# Mutating a minibinder against a hydrogenase maturation protease

The target is a hydrogenase maturation protease from Nitrospinota.

Target sequence: MNASENTPPVLIIGIGNMYRCDDAMGILVARKLKEPESDRLTVIEQSGEGTALMEAWKGFDNVLIIDAVSSGASLGSVHRMNASKESIPSKYFSCSSHNFGVGEAIELARALNQLPEHLQLYGIEGKNFEPGEVLSSGTESVIELVAEEISQFVSSLT

Starting binder: PPESERLIDISKDEIRKILREALSEMKGKFTEETFEKLVDLLKKMETVGAFVDFMRQALIFLLPPDVPLDEARLAYVIEQVREKVKLHIQ

Predicted starting complex, target first:
Amino acid sequence: MNASENTPPVLIIGIGNMYRCDDAMGILVARKLKEPESDRLTVIEQSGEGTALMEAWKGFDNVLIIDAVSSGASLGSVHRMNASKESIPSKYFSCSSHNFGVGEAIELARALNQLPEHLQLYGIEGKNFEPGEVLSSGTESVIELVAEEISQFVSSLT
Amino acid sequence: PPESERLIDISKDEIRKILREALSEMKGKFTEETFEKLVDLLKKMETVGAFVDFMRQALIFLLPPDVPLDEARLAYVIEQVREKVKLHIQ
Repeated sequence: MNASENTPPVLIIGIGNMYRCDDAMGILVARKLKEPESDRLTVIEQSGEGTALMEAWKGFDNVLIIDAVSSGASLGSVHRMNASKESIPSKYFSCSSHNFGVGEAIELARALNQLPEHLQLYGIEGKNFEPGEVLSSGTESVIELVAEEISQFVSSLT
Repeated sequence: PPESERLIDISKDEIRKILREALSEMKGKFTEETFEKLVDLLKKMETVGAFVDFMRQALIFLLPPDVPLDEARLAYVIEQVREKVKLHIQ
């Protein structure tokens, strides 16, 4: 057996749209975490459409999702939710651009007993979701902090 | 667009009726516990599009493992669900 079989595989999903200002933050976190030749860490980018999301996490026991949210909290606030153990408040997903988005996919999978065994959701509060490629001021440091936090978590599993 | 129209006044009893009819048409297998969880979640859907898309995914996942997905039947069932749900918008 090679060494990669003794380390649990981890899926990281960056959610967002690079052309919608703060909606890029989940993708940007994921891009900081990519390891080109890792057999144990898979990093992907998704739009937040729930069908694709449920298909992507099939077969993974350890999943981390990073998404930009608009919940009324201060810009750059980080919401850390253990979706394996708690319901996700609907307010985090009421501004989704998808009819069947991240929150809906998580709750459907929970109801069907098909949720990954370990699912962590990072919601980063954004301010501006209009078309554009410029992040709100101050969000780059939050992206770095979340990426570092996740990197340390992944390293601790080895 | 009509998919973003907000749902008003759809009762859980109406949701149970819609879901049971759709599951029967798709020959979906479910426990009563799972069924009621889906009713509660569908009640929380705020738009026609969210309701319909949630219903579509639930029907696909509740197919027996040995039954291939009949996409034409699914499309028909989902259109019937959409028509019924639209009766509960402003």

Every structure and every effect on binding described here is computed by a predictive model, not measured.

1. E3K reverses the charge of the binder's Glu3, a loop residue that grazes target Asn99. The predicted loss is large, and the starting design remains the current lead. The model cannot place the mutant reliably, a result that so faint a contact does not explain.

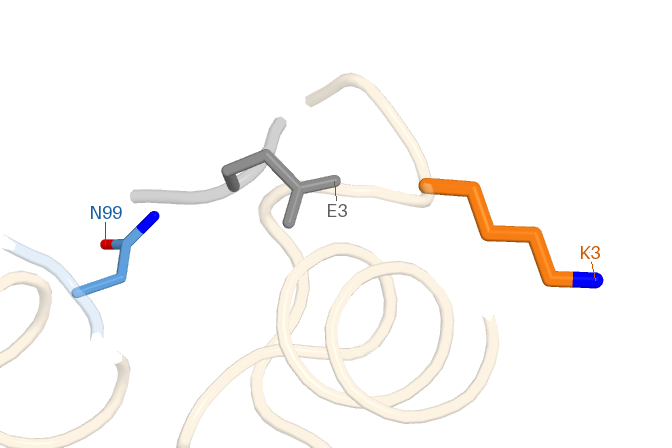
E3K laid onto the earlier design's pose near target Asn99, with the old side chain gray, the new one orange and target residues blue. Only one of the repeated predictions is pictured each time, with dashes for its possible hydrogen bonds; the text follows the consensus of the predictions, so the two can differ.

2. G49T adds a side chain in helix 3, where Gly49 only brushes target Asn99. The modelled interaction is essentially unchanged, so the mutation is not kept. Thr49 does rest against Asn99, but that contact apparently adds little.

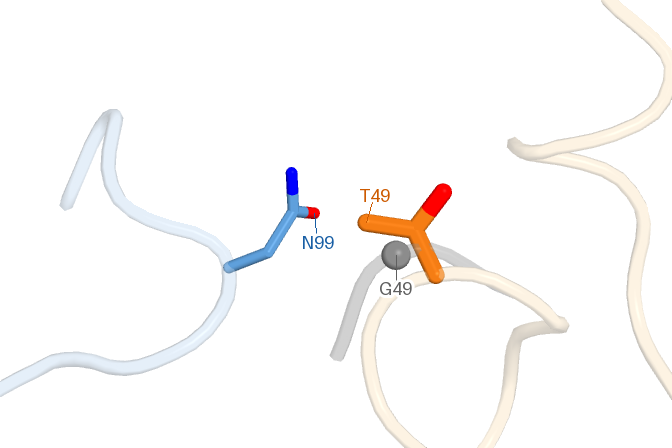
G49T beside target Asn99.

3. T34Q+T47Y changes two marginal contacts: Thr34 in helix 2 skims target Ala111 and Leu112, and Thr47 in a loop skims target Asn99. By the model, this mutant is more likely to bind, and it becomes the current lead. Gln34 touches the same pair just as lightly and Tyr47 has no consistent partner, but the binder's Leu38 now meets Leu112. That hydrophobic contact may be the benefit, though neither mutation can be credited alone.

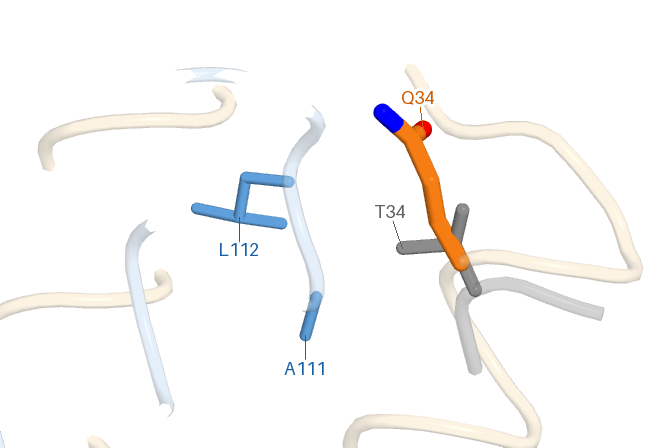
T34Q with target Ala111 and Leu112.

4. E3F+D53Y replaces two acids with aromatics. In the current lead, Glu3 has no lasting target contact, while Asp53 in helix 3 lies against target Phe100. The modelled interaction gets weaker, and the pair is dropped. Both rings settle on target His98 and the binder shifts, gaining hydrogen bonds to target Leu112 and Asn113, while its Gln57 and Phe61 lose their packing on target Thr51 and Leu112, respectively. The rings may draw the binder into a less favorable position.

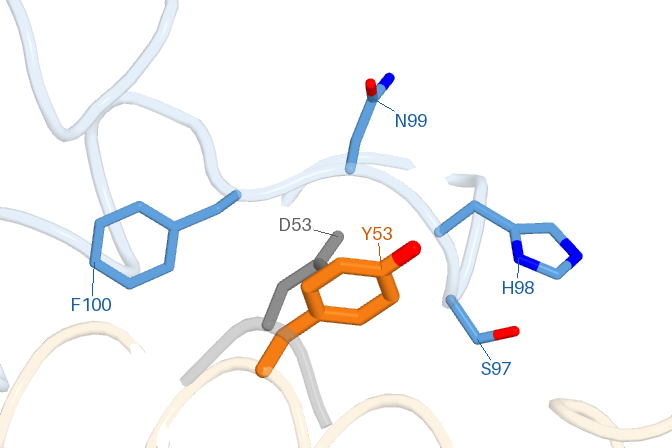
D53Y with target Ser97, His98, Asn99 and Phe100.

5. K37M removes the charge from Lys37 in helix 2, which leans on target Ala111. The result is a predicted loss, so lysine stays. Met37 still reaches Ala111, so the contacts do not explain the difference; lysine's charged tip may offer something beyond packing.

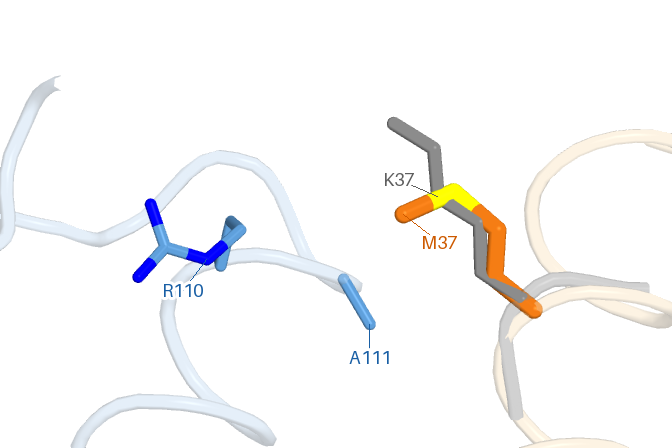
K37M near target Arg110 and Ala111.

6. F54N puts a small amide in place of Phe54, whose ring extends from helix 3 to target Phe100 and Leu108. The model finds this mutant far less likely to bind, and it is set aside. No dependable binding position emerges, probably because polar asparagine cannot replace a ring nestled against two hydrophobic side chains.

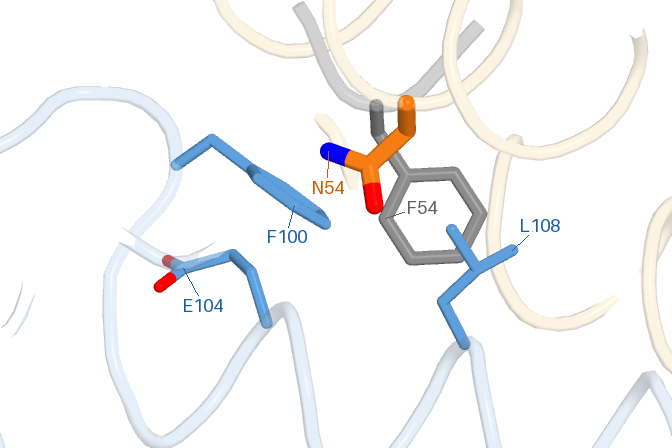
F54N with target Phe100, Glu104 and Leu108.

7. L38Q+L62P alters two leucines, in helices 2 and 3, that both press on target Leu112. A large predicted loss follows, and both leucines are retained. The model no longer settles on a trustworthy complex. Glutamine brings polarity to a greasy contact and proline tends to break helices, so either or both could be responsible.

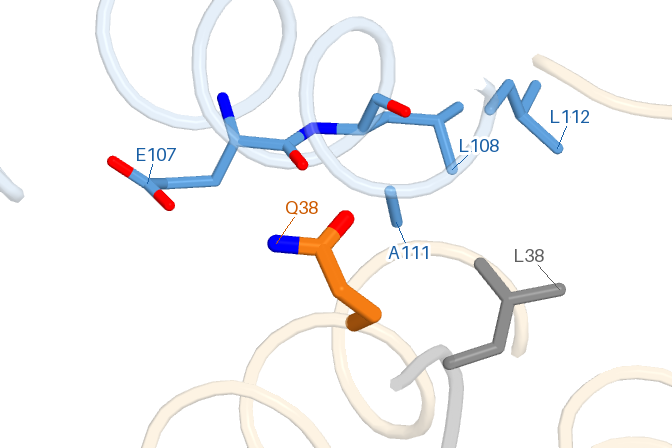
L38Q with target Glu107, Leu108, Ala111 and Leu112.

8. K37W+L41H introduces two rings into helix 2, where Lys37 contacts target Ala111 and Leu41 lies along target Glu107. The modelled interaction becomes much weaker, leaving the current lead in place. The mutant's position on the target is uncertain. Rigid rings may fit poorly at this close approach, though their separate effects are unknown.

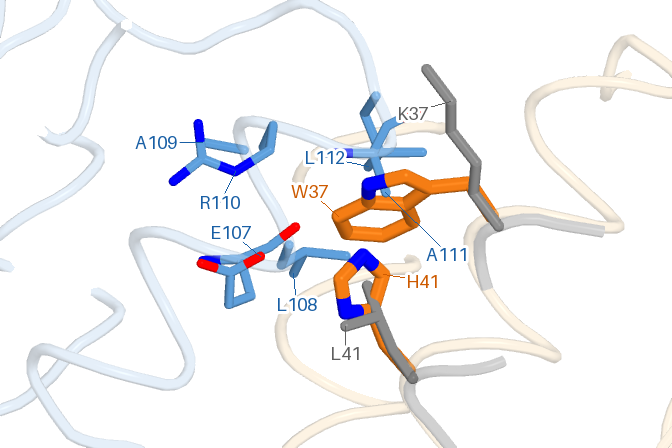
K37W+L41H laid onto the earlier design's pose, beside target residues Glu107 through Leu112.

9. K37F changes only the binder's Lys37, the neighbor of target Ala111. This mutant is much less likely to bind, by the model, and is discarded. It yields no convincing arrangement on the target. Together with K37M, this suggests that losing the lysine is costly and that a stiff aromatic replacement costs more than a flexible one.

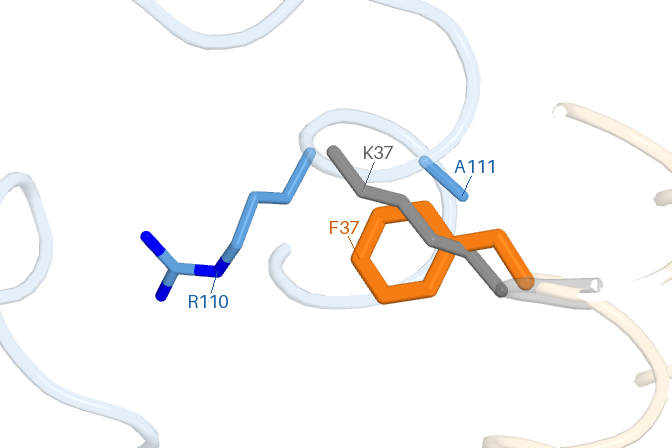
K37F near target Arg110 and Ala111.

10. A50D+D53L moves an acid along helix 3, where Ala50 grazes target Asn99 and Asp53 contacts target Phe100. The model predicts a loss, and neither mutation is carried forward. Asp50 still only grazes Asn99, while Leu53 lies against both Asn99 and Phe100. The binder's Gln34 gains packing and a hydrogen bond at target Leu112, but its Gln57 loses packing on target Thr51. Both mutants lacking Asp53 fare worse, hinting that aspartate suits this spot, although each carries a second mutation.

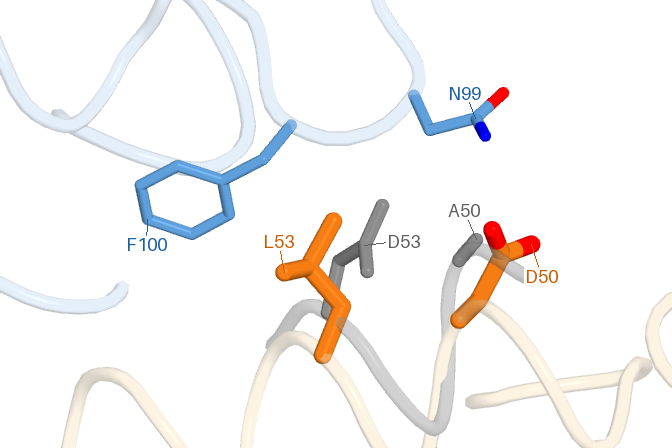
A50D+D53L with target Asn99 and Phe100.

11. F61A cuts Phe61 in helix 3 down to a methyl group, removing a ring that rests on target Met54 and Leu112. The modelled interaction gets stronger, making this the current lead. Ala61 only skims target Leu112 and Gln114, but the binder's Gln34 now sits against Leu112 and its Phe54 reaches target Glu104. The ring may have kept the rest of the binder from seating closely.

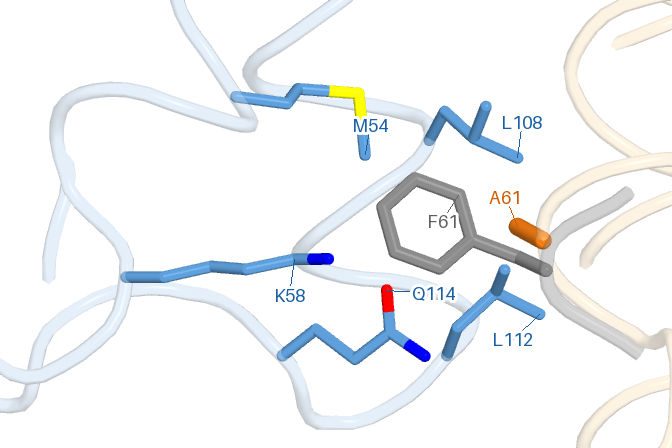
F61A with target Met54, Lys58, Leu108, Leu112 and Gln114.

12. L62W enlarges Leu62 in helix 3, a partner of target Leu112. Binding becomes less likely in the model, so leucine is kept. Trp62 touches the same residue and finds no additional partner, suggesting that the smaller side chain simply fits better.

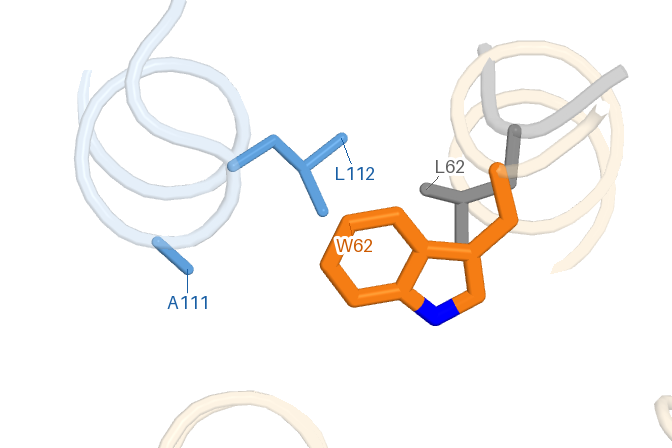
L62W beside target Ala111 and Leu112.

13. Q57A shortens Gln57 in helix 3, which hydrogen-bonds to target Thr51 and lies against both it and target Phe100. This brings a predicted gain, and the mutant takes over as the current lead. Ala57 keeps only the Phe100 contact, but the binder's Ala58 now meets target Leu108, and the backbone of its Ala61 hydrogen-bonds to target Gln114. Closer seating of helix 3 plausibly outweighs the lost bond.

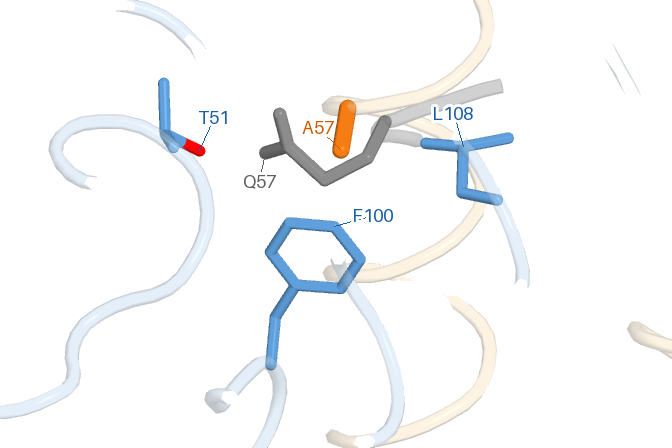
Q57A with target Thr51, Phe100 and Leu108.

14. M45R places a positive charge in a loop, where Met45 makes glancing contact with target Glu104. The modelled interaction strengthens, and the mutation joins the current lead. Arg45 forms a salt bridge with target Glu107. Its long, basic side chain probably suits this acidic patch better than neutral methionine does.

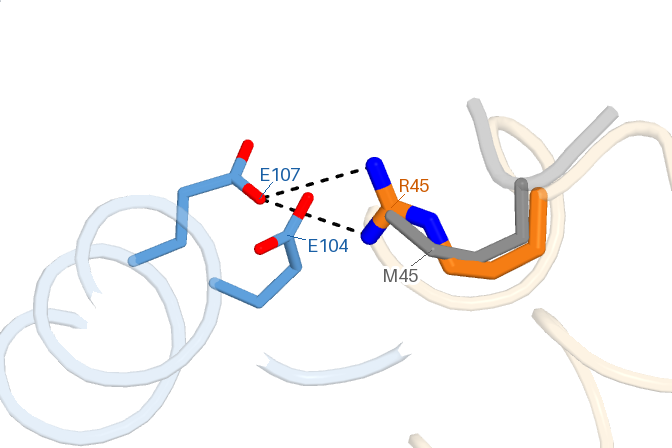
M45R with target Glu104 and Glu107.

15. Q34W+F54N changes both contacting helices. By now Gln34 rests on target Leu112 and hydrogen-bonds to its backbone, while Phe54 touches target Phe100, Glu104 and Leu108. The predicted loss is large, and the current lead stands. The model cannot position this mutant with confidence. F54N alone had that effect earlier and could account for it here, so little can be concluded about Trp34.

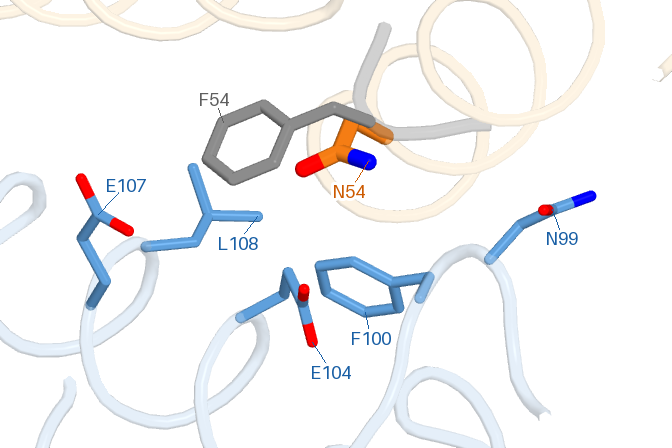
F54N with target Asn99, Phe100, Glu104, Glu107 and Leu108.

The best design overall is mutant 14, which carries T34Q+M45R+T47Y+Q57A+F61A. By the model, it is far more likely to bind than the starting design, and its interface is predicted with confidence.

Final binder: PPESERLIDISKDEIRKILREALSEMKGKFTEEQFEKLVDLLKKREYVGAFVDFMRAALIALLPPDVPLDEARLAYVIEQVREKVKLHIQ

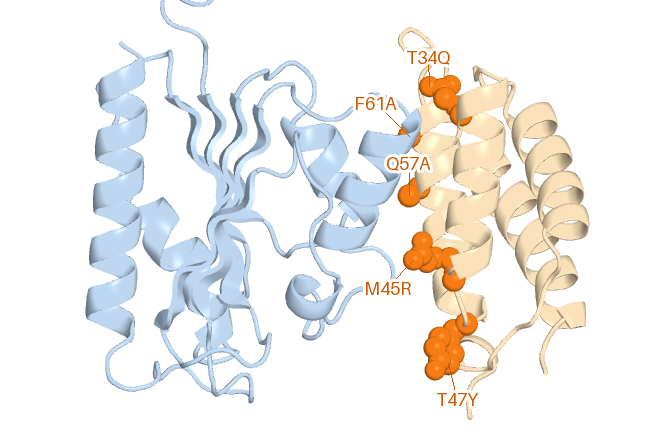
The whole final complex, with the target pale blue, the binder pale orange and side chains that differ from the start as orange spheres.

Against this target, the predictions favor a closely fitted hydrophobic center. The binder's Phe54 covers target Phe100 and Leu108, while its Leu38 and Leu62 meet target Leu112. Nearby, binder positions 57 and 61 do better as alanine, apparently because small side chains let helix 3 settle against the target.

Around that center, the favored binder residues are Arg45 pairing with target Glu107, Leu41 alongside the same glutamate, and Lys37 against target Ala111. The binder's Gln34 and Asp53 add hydrogen bonds to the target's Leu112 backbone and Asn99, respectively. The case for positions 34, 38, 41 and 53 is less certain, since it rests on double mutants.

The predictions argue against a small polar residue at binder position 54, methionine or aromatics at 37, tryptophan at 62, the L38Q+L62P pair and, for unclear reasons, lysine at 3. They reward the fit of the whole binding face, even when one side chain must give up contacts to achieve it.